A leucine on a target helix lies where both helices of the starting binder meet it, its side chain among hydrophobic neighbours and its backbone hydrogen-bonded to a glutamine. The target is an ArsR/SmtB family transcription factor from the Rhizobium/Agrobacterium group, and its partner is a 68-residue minibinder.

Target sequence: MLPVVEREFHFDFKTAAVFLSAFANPSRLAVMRRLLVREWDVGSLAIEVNLSQSALSQHLKKLRDARVVTTRREAQTVYYSAVGQAAILIASLDSSQLEEDRSYVCSLYISEAVLRLPRSTDK

Starting binder: SLEEEHRRFLESLRKQAPILEKQMDEIEARLKARGPGDKSPETKRDKKRLLFLEAKYALIIVILENNQ

A model of the two together, with the target as the first chain:
Amino acid sequence: MLPVVEREFHFDFKTAAVFLSAFANPSRLAVMRRLLVREWDVGSLAIEVNLSQSALSQHLKKLRDARVVTTRREAQTVYYSAVGQAAILIASLDSSQLEEDRSYVCSLYISEAVLRLPRSTDK
Amino acid sequence: SLEEEHRRFLESLRKQAPILEKQMDEIEARLKARGPGDKSPETKRDKKRLLFLEAKYALIIVILENNQ
Repeated sequence: MLPVVEREFHFDFKTAAVFLSAFANPSRLAVMRRLLVREWDVGSLAIEVNLSQSALSQHLKKLRDARVVTTRREAQTVYYSAVGQAAILIASLDSSQLEEDRSYVCSLYISEAVLRLPRSTDK
Repeated sequence: SLEEEHRRFLESLRKQAPILEKQMDEIEARLKARGPGDKSPETKRDKKRLLFLEAKYALIIVILENNQ
């Protein structure tokens, strides 16, 4: 359920809120906050955030579908890390400091990320 | 614990929200005073910053509403 917000935004909040809901889950927030620091293989990350690998894989799929994480393969191991633009916005939640250069990149990324969301439509 | 980490994170967001509201209000007032056709560098910077603060505020609101 999308929140009711009184403030008018210079972007379509309803569309942005769908994208932003990918981060509302406590487990996905914990995962994203770790991926912002460094890349992780699935096994190590599952231990770090206290999830089964199956549950973690489901969260990672949702984050991949939202295009806020990426993968790298090394031999038989897959590593996850945060995509730079989404990482900036989410990292700003842990910082009391606002960066003007980052404001342009973050707002551009949200608009593009919304457009790139998988068409998992309500058919 | 991860639960305590999450609780502290949400409390931090609750404290940030009103600060962001005030900052956005201040920027909006400056933009209104300069008028919709202003092309100054200050207006360009204010518009970029406002959009960032709006995105951050929206993210906070969505997180808080979904983690009552």

That leucine is target L93. No affinity experiment stands behind what follows; structures and outcomes alike are predictions. Every mutation is in the binder, and each variant is compared with the best design so far, called the reference.

Would E28->Q, in helix 1, be a gain or a loss for binding?

Result: Neither one, by prediction, so the reference stays. The salt bridge to target R7 becomes a hydrogen bond, and some packing elsewhere is lost. A neutral amide appears to serve about as well as the charge.

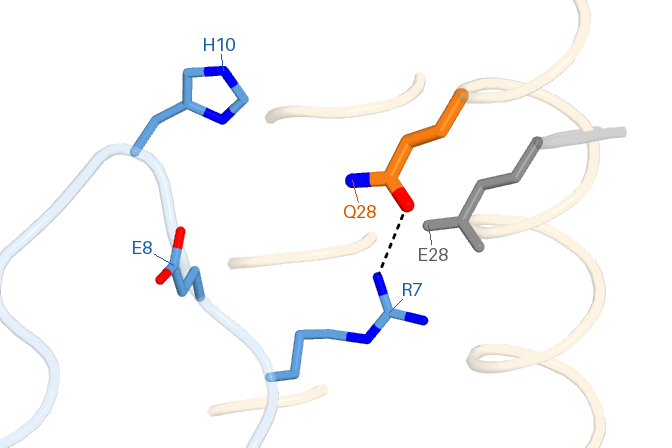
E28->Q near target R7, E8 and H10, with the old side chain gray, the new one orange and target residues blue. The close-ups each come from a single predicted structure, whose polar contacts are dashed; the description keeps to bonds found in a majority of the models.

Do L59->F and N66->I, together in helix 2, weaken the interaction?

Result: Yes, the predicted interaction weakens, and both are dropped. In the reference, L59 rests against target L20, F23, L89 and L93, and N66 against target A24. The variant cannot be placed reliably on the target, so contacts offer no explanation, and neither mutation can be blamed alone.

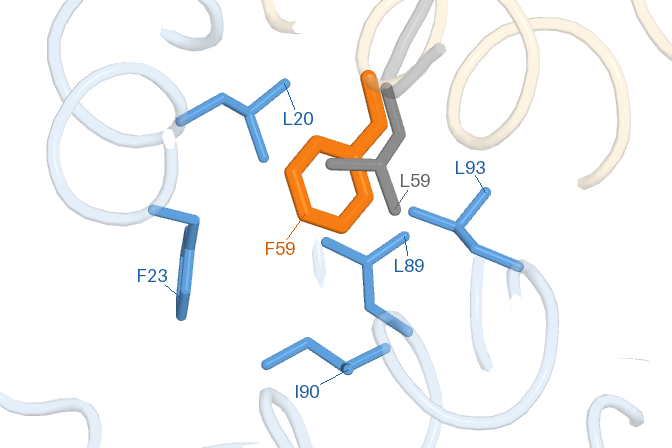
L59->F among target L20, F23, L89, I90 and L93.

Does A55->I, in helix 2, leave binding unchanged?

Result: No, predicted binding goes up, and this becomes the reference. Alanine only grazes target F11, L89 and I110, whereas isoleucine settles against F11. The larger, branched side chain probably fills spare hydrophobic space, outweighing some packing lost by binder A58 and L59.

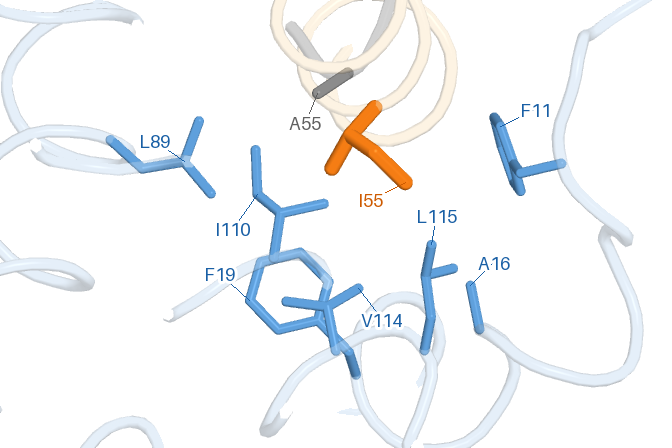
A55->I with target F11, L89, I110 and V114.

How would you describe the impact of K44->Q, in helix 2?

Result: Positive, the prediction says, and the mutation is kept. Neither side chain has a lasting contact with the target. Elsewhere, binder R49 trades a hydrogen bond to target S103 for a salt bridge with target E100, and binder F52 meets target R102. The effect may be indirect; contacts at position 44 do not explain it.

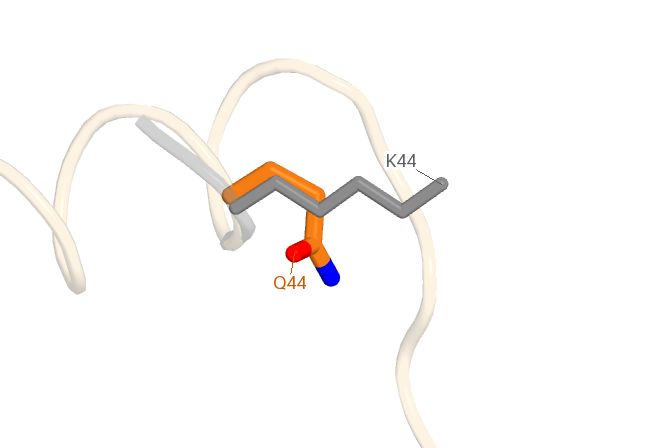
K44->Q, with no target residue close enough to draw.

How is binding affected by L2->N, at the start of helix 1?

Result: Negatively, as modelled, so the reference stands. Leucine lies against target V49 and N50, while asparagine only brushes target R34. Binder E5 also loses its salt bridges to target R33 and R34, and binder H6 leaves target P26. In this setting, the end of the helix seems to loosen.

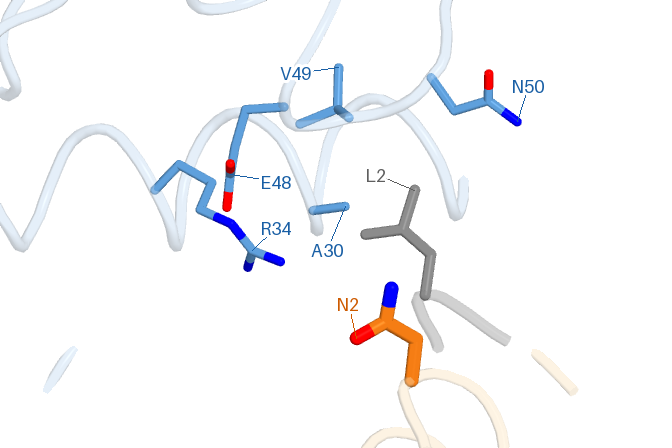
L2->N near target R34, V49 and N50.

Do S12->D and E28->Y, together in helix 1, do anything to binding at all?

Result: Yes, they are predicted to weaken it, and neither is kept. Position 12 loses its faint touch on target L93. Tyrosine at 28 stays against target H10 but cannot form the salt bridge to target R7, and binder R49 loses its bridge to target E100. Either mutation, or both, could be responsible.

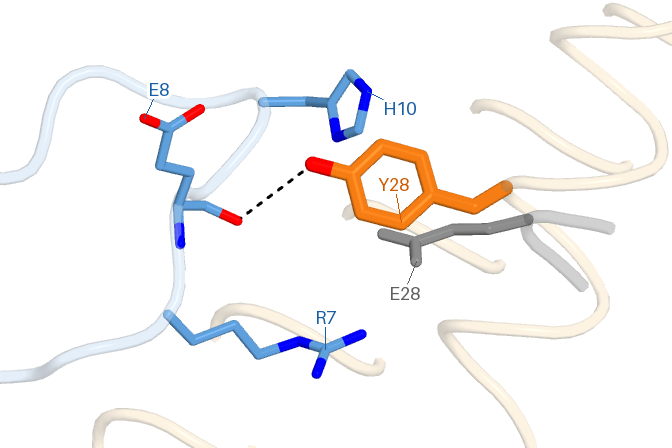
E28->Y beside target R7, E8 and H10.

Would K56->M, in helix 2, be a gain or a loss?

Result: A predicted loss, so lysine stays. It lies along target S92 and L93 and hydrogen-bonds to the backbone of target S92 and S95. Methionine keeps the packing and adds target L89, but has no amino group to donate those bonds. Their loss is a plausible cause, though the bridge from binder R49 to target E100 also disappears.

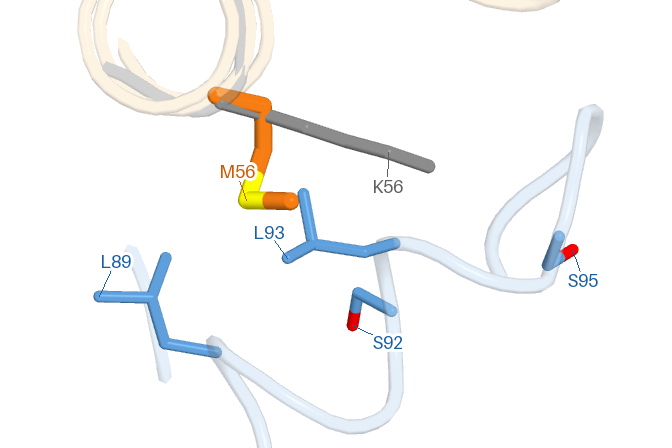
K56->M with target L89, S92, L93 and S95.

Does I60->L, in helix 2, weaken the interaction?

Result: Yes, the computed interaction is weaker, and the mutation is set aside. Isoleucine presses against target L93, which leucine scarcely reaches. Since the two are the same size, the position of the branch probably matters. Here too, binder R49 parts from target E100.

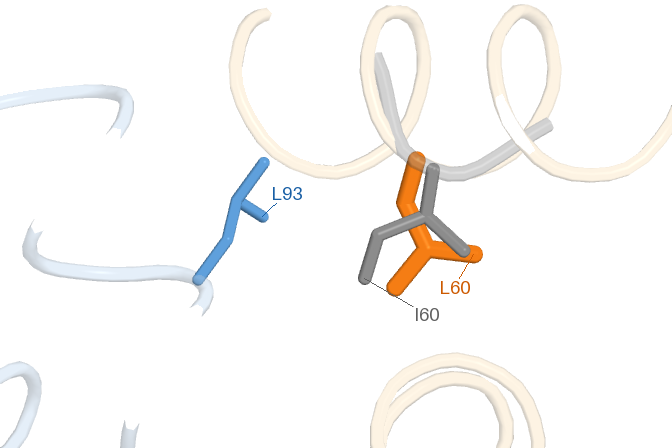
I60->L next to target L93.

Does Q16->N, in helix 1, leave binding unchanged?

Result: No, binding is predicted to rise, giving a new reference. Asparagine preserves glutamine's hydrogen bond to the backbone of target L93 and its contact with target S96. It adds packing and a backbone hydrogen bond at target D94, which binder L13 now touches too. The shorter amide may let the helix sit more snugly against this loop.

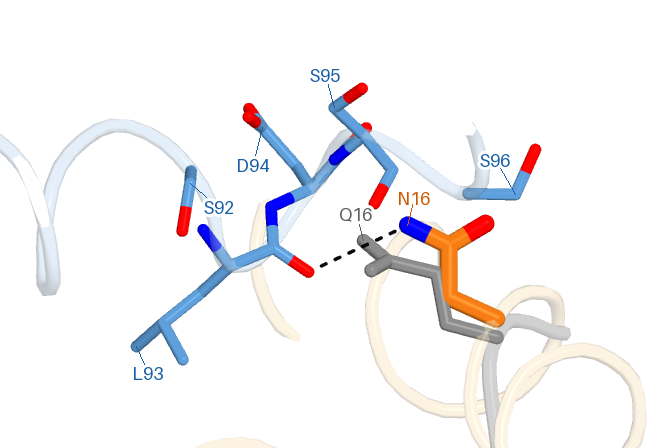
Q16->N alongside target L93, D94, S95 and S96.

What is the impact of L13->Y, in helix 1?

Result: Most likely negligible, by prediction, so leucine remains. Tyrosine keeps the contacts with target L93 and D94 and adds a hydrogen bond to target R33. Meanwhile binder F9 loses target L29 and binder N16 loses target S96, so gains and losses may cancel.

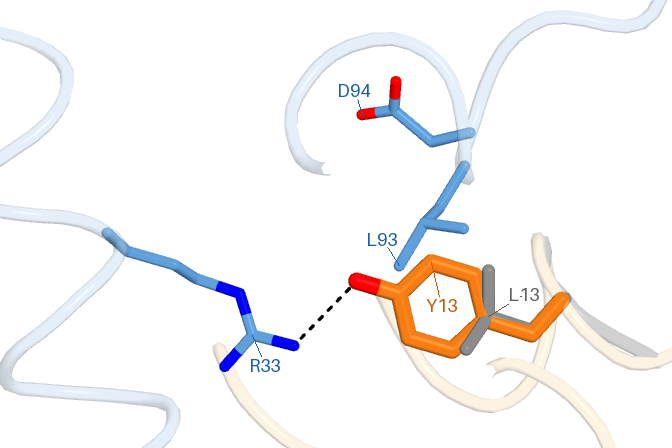
L13->Y with target R33, L93 and D94.

How is binding affected by L2->N in helix 1 combined with F52->Y in helix 2?

Result: Positively, as computed, and both enter the reference. Tyrosine retains the ring's contacts with target L89, R102, S103, C106 and I110, and adds a hydrogen bond to target S92. Binder K56 gains a bond to that serine as well. Asparagine at 2 gives up target V49 and hydrogen-bonds to target R34, which loses its salt bridge with binder E5.

Because L2->N alone fares worse on an earlier reference, it is tempting to credit the tyrosine's hydroxyl. But F52->Y is not tested alone, and the asparagine now makes a bond it lacked before, so the gain belongs to the pair.

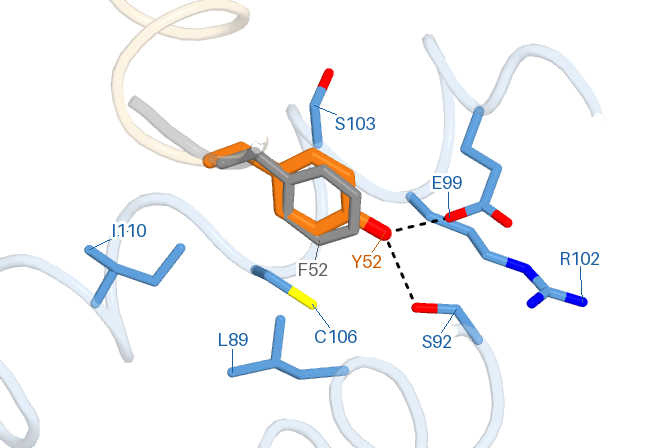
F52->Y among target L89, S92, R102, S103, C106 and I110.

Does L13->F, in helix 1, do anything to binding at all?

Result: Yes, it weakens predicted binding and is dropped. Phenylalanine holds on to target L93 but not D94, and binder S12 also stops packing against that aspartate. Ring size alone is an unlikely explanation, since tyrosine is tolerated on the previous reference. Perhaps a ring here needs the hydroxyl's bond to target R33 to compensate for its bulk.

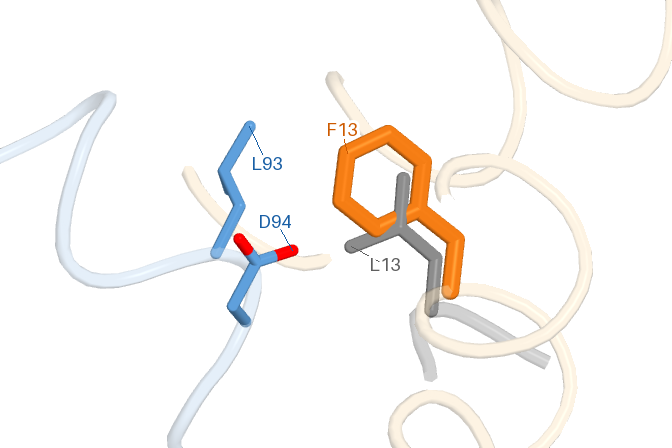
L13->F beside target L93 and D94.

Would L59->F on its own be a gain or a loss?

Result: A large predicted loss, and the reference holds. This helix 2 leucine now nestles among target F19, L20, F23 and L93. Phenylalanine loses target F19 while reaching target L89 and I90, and contacts elsewhere slip, including binder L13 with target D94 and binder L51 with target I110. The rigid ring probably fits this hydrophobic patch poorly and shifts the binder. Touching more residues need not mean fitting better.

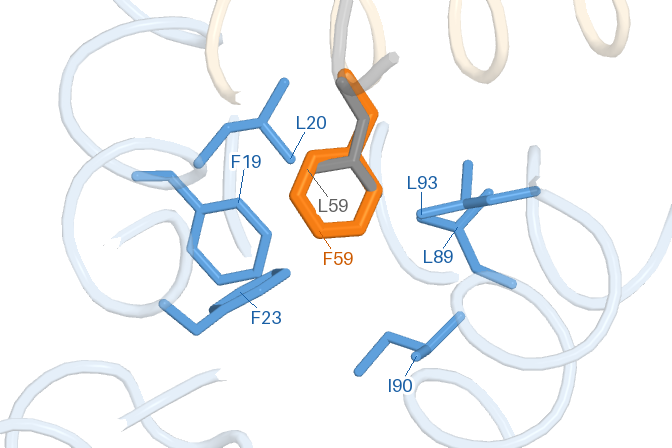
L59->F with target F19, L20, F23, L89, I90 and L93.

Does N16->K, in helix 1, weaken the interaction?

Result: Yes, the modelled interaction weakens greatly, so asparagine stays. In the current reference it hydrogen-bonds to the backbone of target L93. Lysine does so too, and also reaches the backbone of target S95, but binder S12 and L13 lose their hold on target D94, including the serine's backbone hydrogen bond. The long side chain may push its neighbours off the loop, consistent with asparagine also outperforming glutamine.

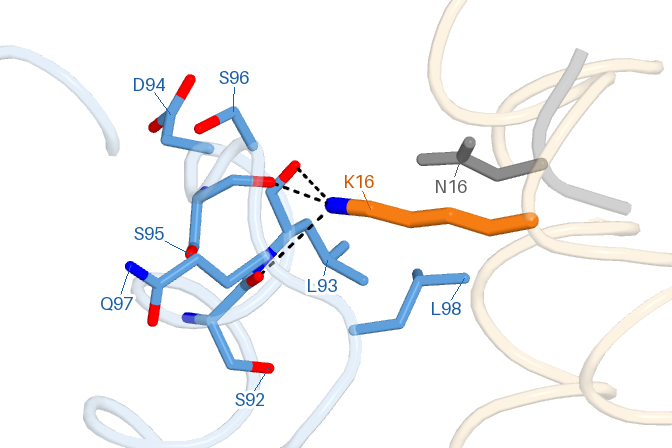
N16->K near target L93, D94, S95 and S96.

Does I55->L, in helix 2, leave binding unchanged?

Result: No, expected binding goes down, and isoleucine is retained. Leucine keeps target F11 and V114 and adds target F19, L20 and I110. However, binder L51, Y52 and V62 lose contact with target I110, R102 and L2, respectively. Alanine seems too small for this space, and leucine shaped in a way that disturbs the surrounding fit.

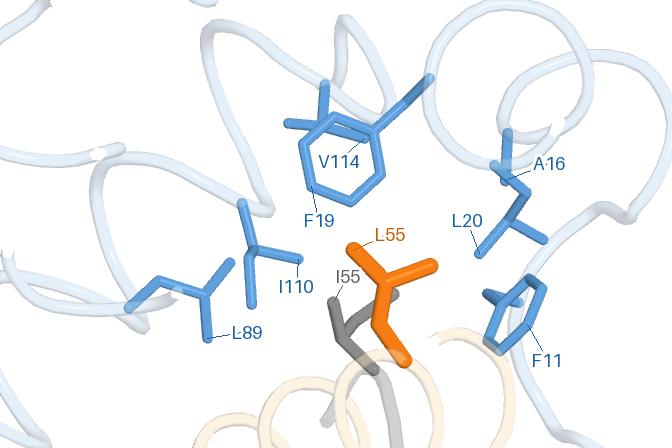
I55->L among target F11, F19, L20, I110 and V114.

How would you describe the impact of E28->V, in helix 1?

Result: Negligible, most likely, in the prediction, and the reference is unchanged. Valine gives up the salt bridge to target R7 and only skims target H10, where glutamate packs. Together with the glutamine result, this suggests that the bridge contributes little, perhaps because binder D25 also pairs with that arginine.

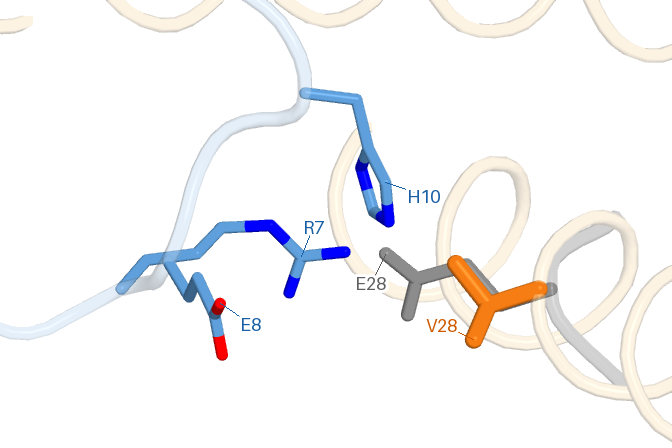
E28->V near target R7, E8 and H10.

The best design overall carries A55->I, K44->Q, Q16->N, L2->N and F52->Y, and is predicted to bind far better than the start, with a confidently modelled interface.

Final binder: SNEEEHRRFLESLRKNAPILEKQMDEIEARLKARGPGDKSPETQRDKKRLLYLEIKYALIIVILENNQ

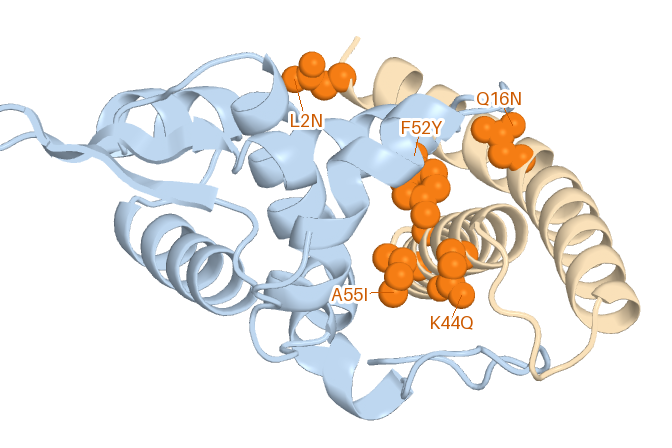
The whole final complex, with the target pale blue, the binder pale orange and side chains that differ from the start as orange spheres.

So what does this target want from a binder? The predictions favor a closely fitted hydrophobic face on helix 2: isoleucine at 55 against target F11 and V114, leucine at 59 among target F19, L20, F23 and L93, and isoleucine at 60 against target L93. Around that face they favor hydrogen-bond donors, with lysine at 56 reaching target S92 and a short asparagine at 16 meeting the backbone of target L93. Leucine at 13 suits target L93 and D94, though tyrosine is tolerated.

Tyrosine at 52 and asparagine at 2 are favored as a pair, and glutamine at 44 is favored without a steady target contact. The salt bridge from binder R49 to target E100 appears with one improvement and vanishes in several weaker variants, but is never tested directly. Binder position 28 can do without its charge.

The predictions argue against phenylalanine at 13, methionine at 56, leucine at 55 or 60, and asparagine at 2 on its own. Most strongly, they disfavor phenylalanine at 59 and lysine at 16, larger side chains that gain contacts of their own while other binder residues lose theirs.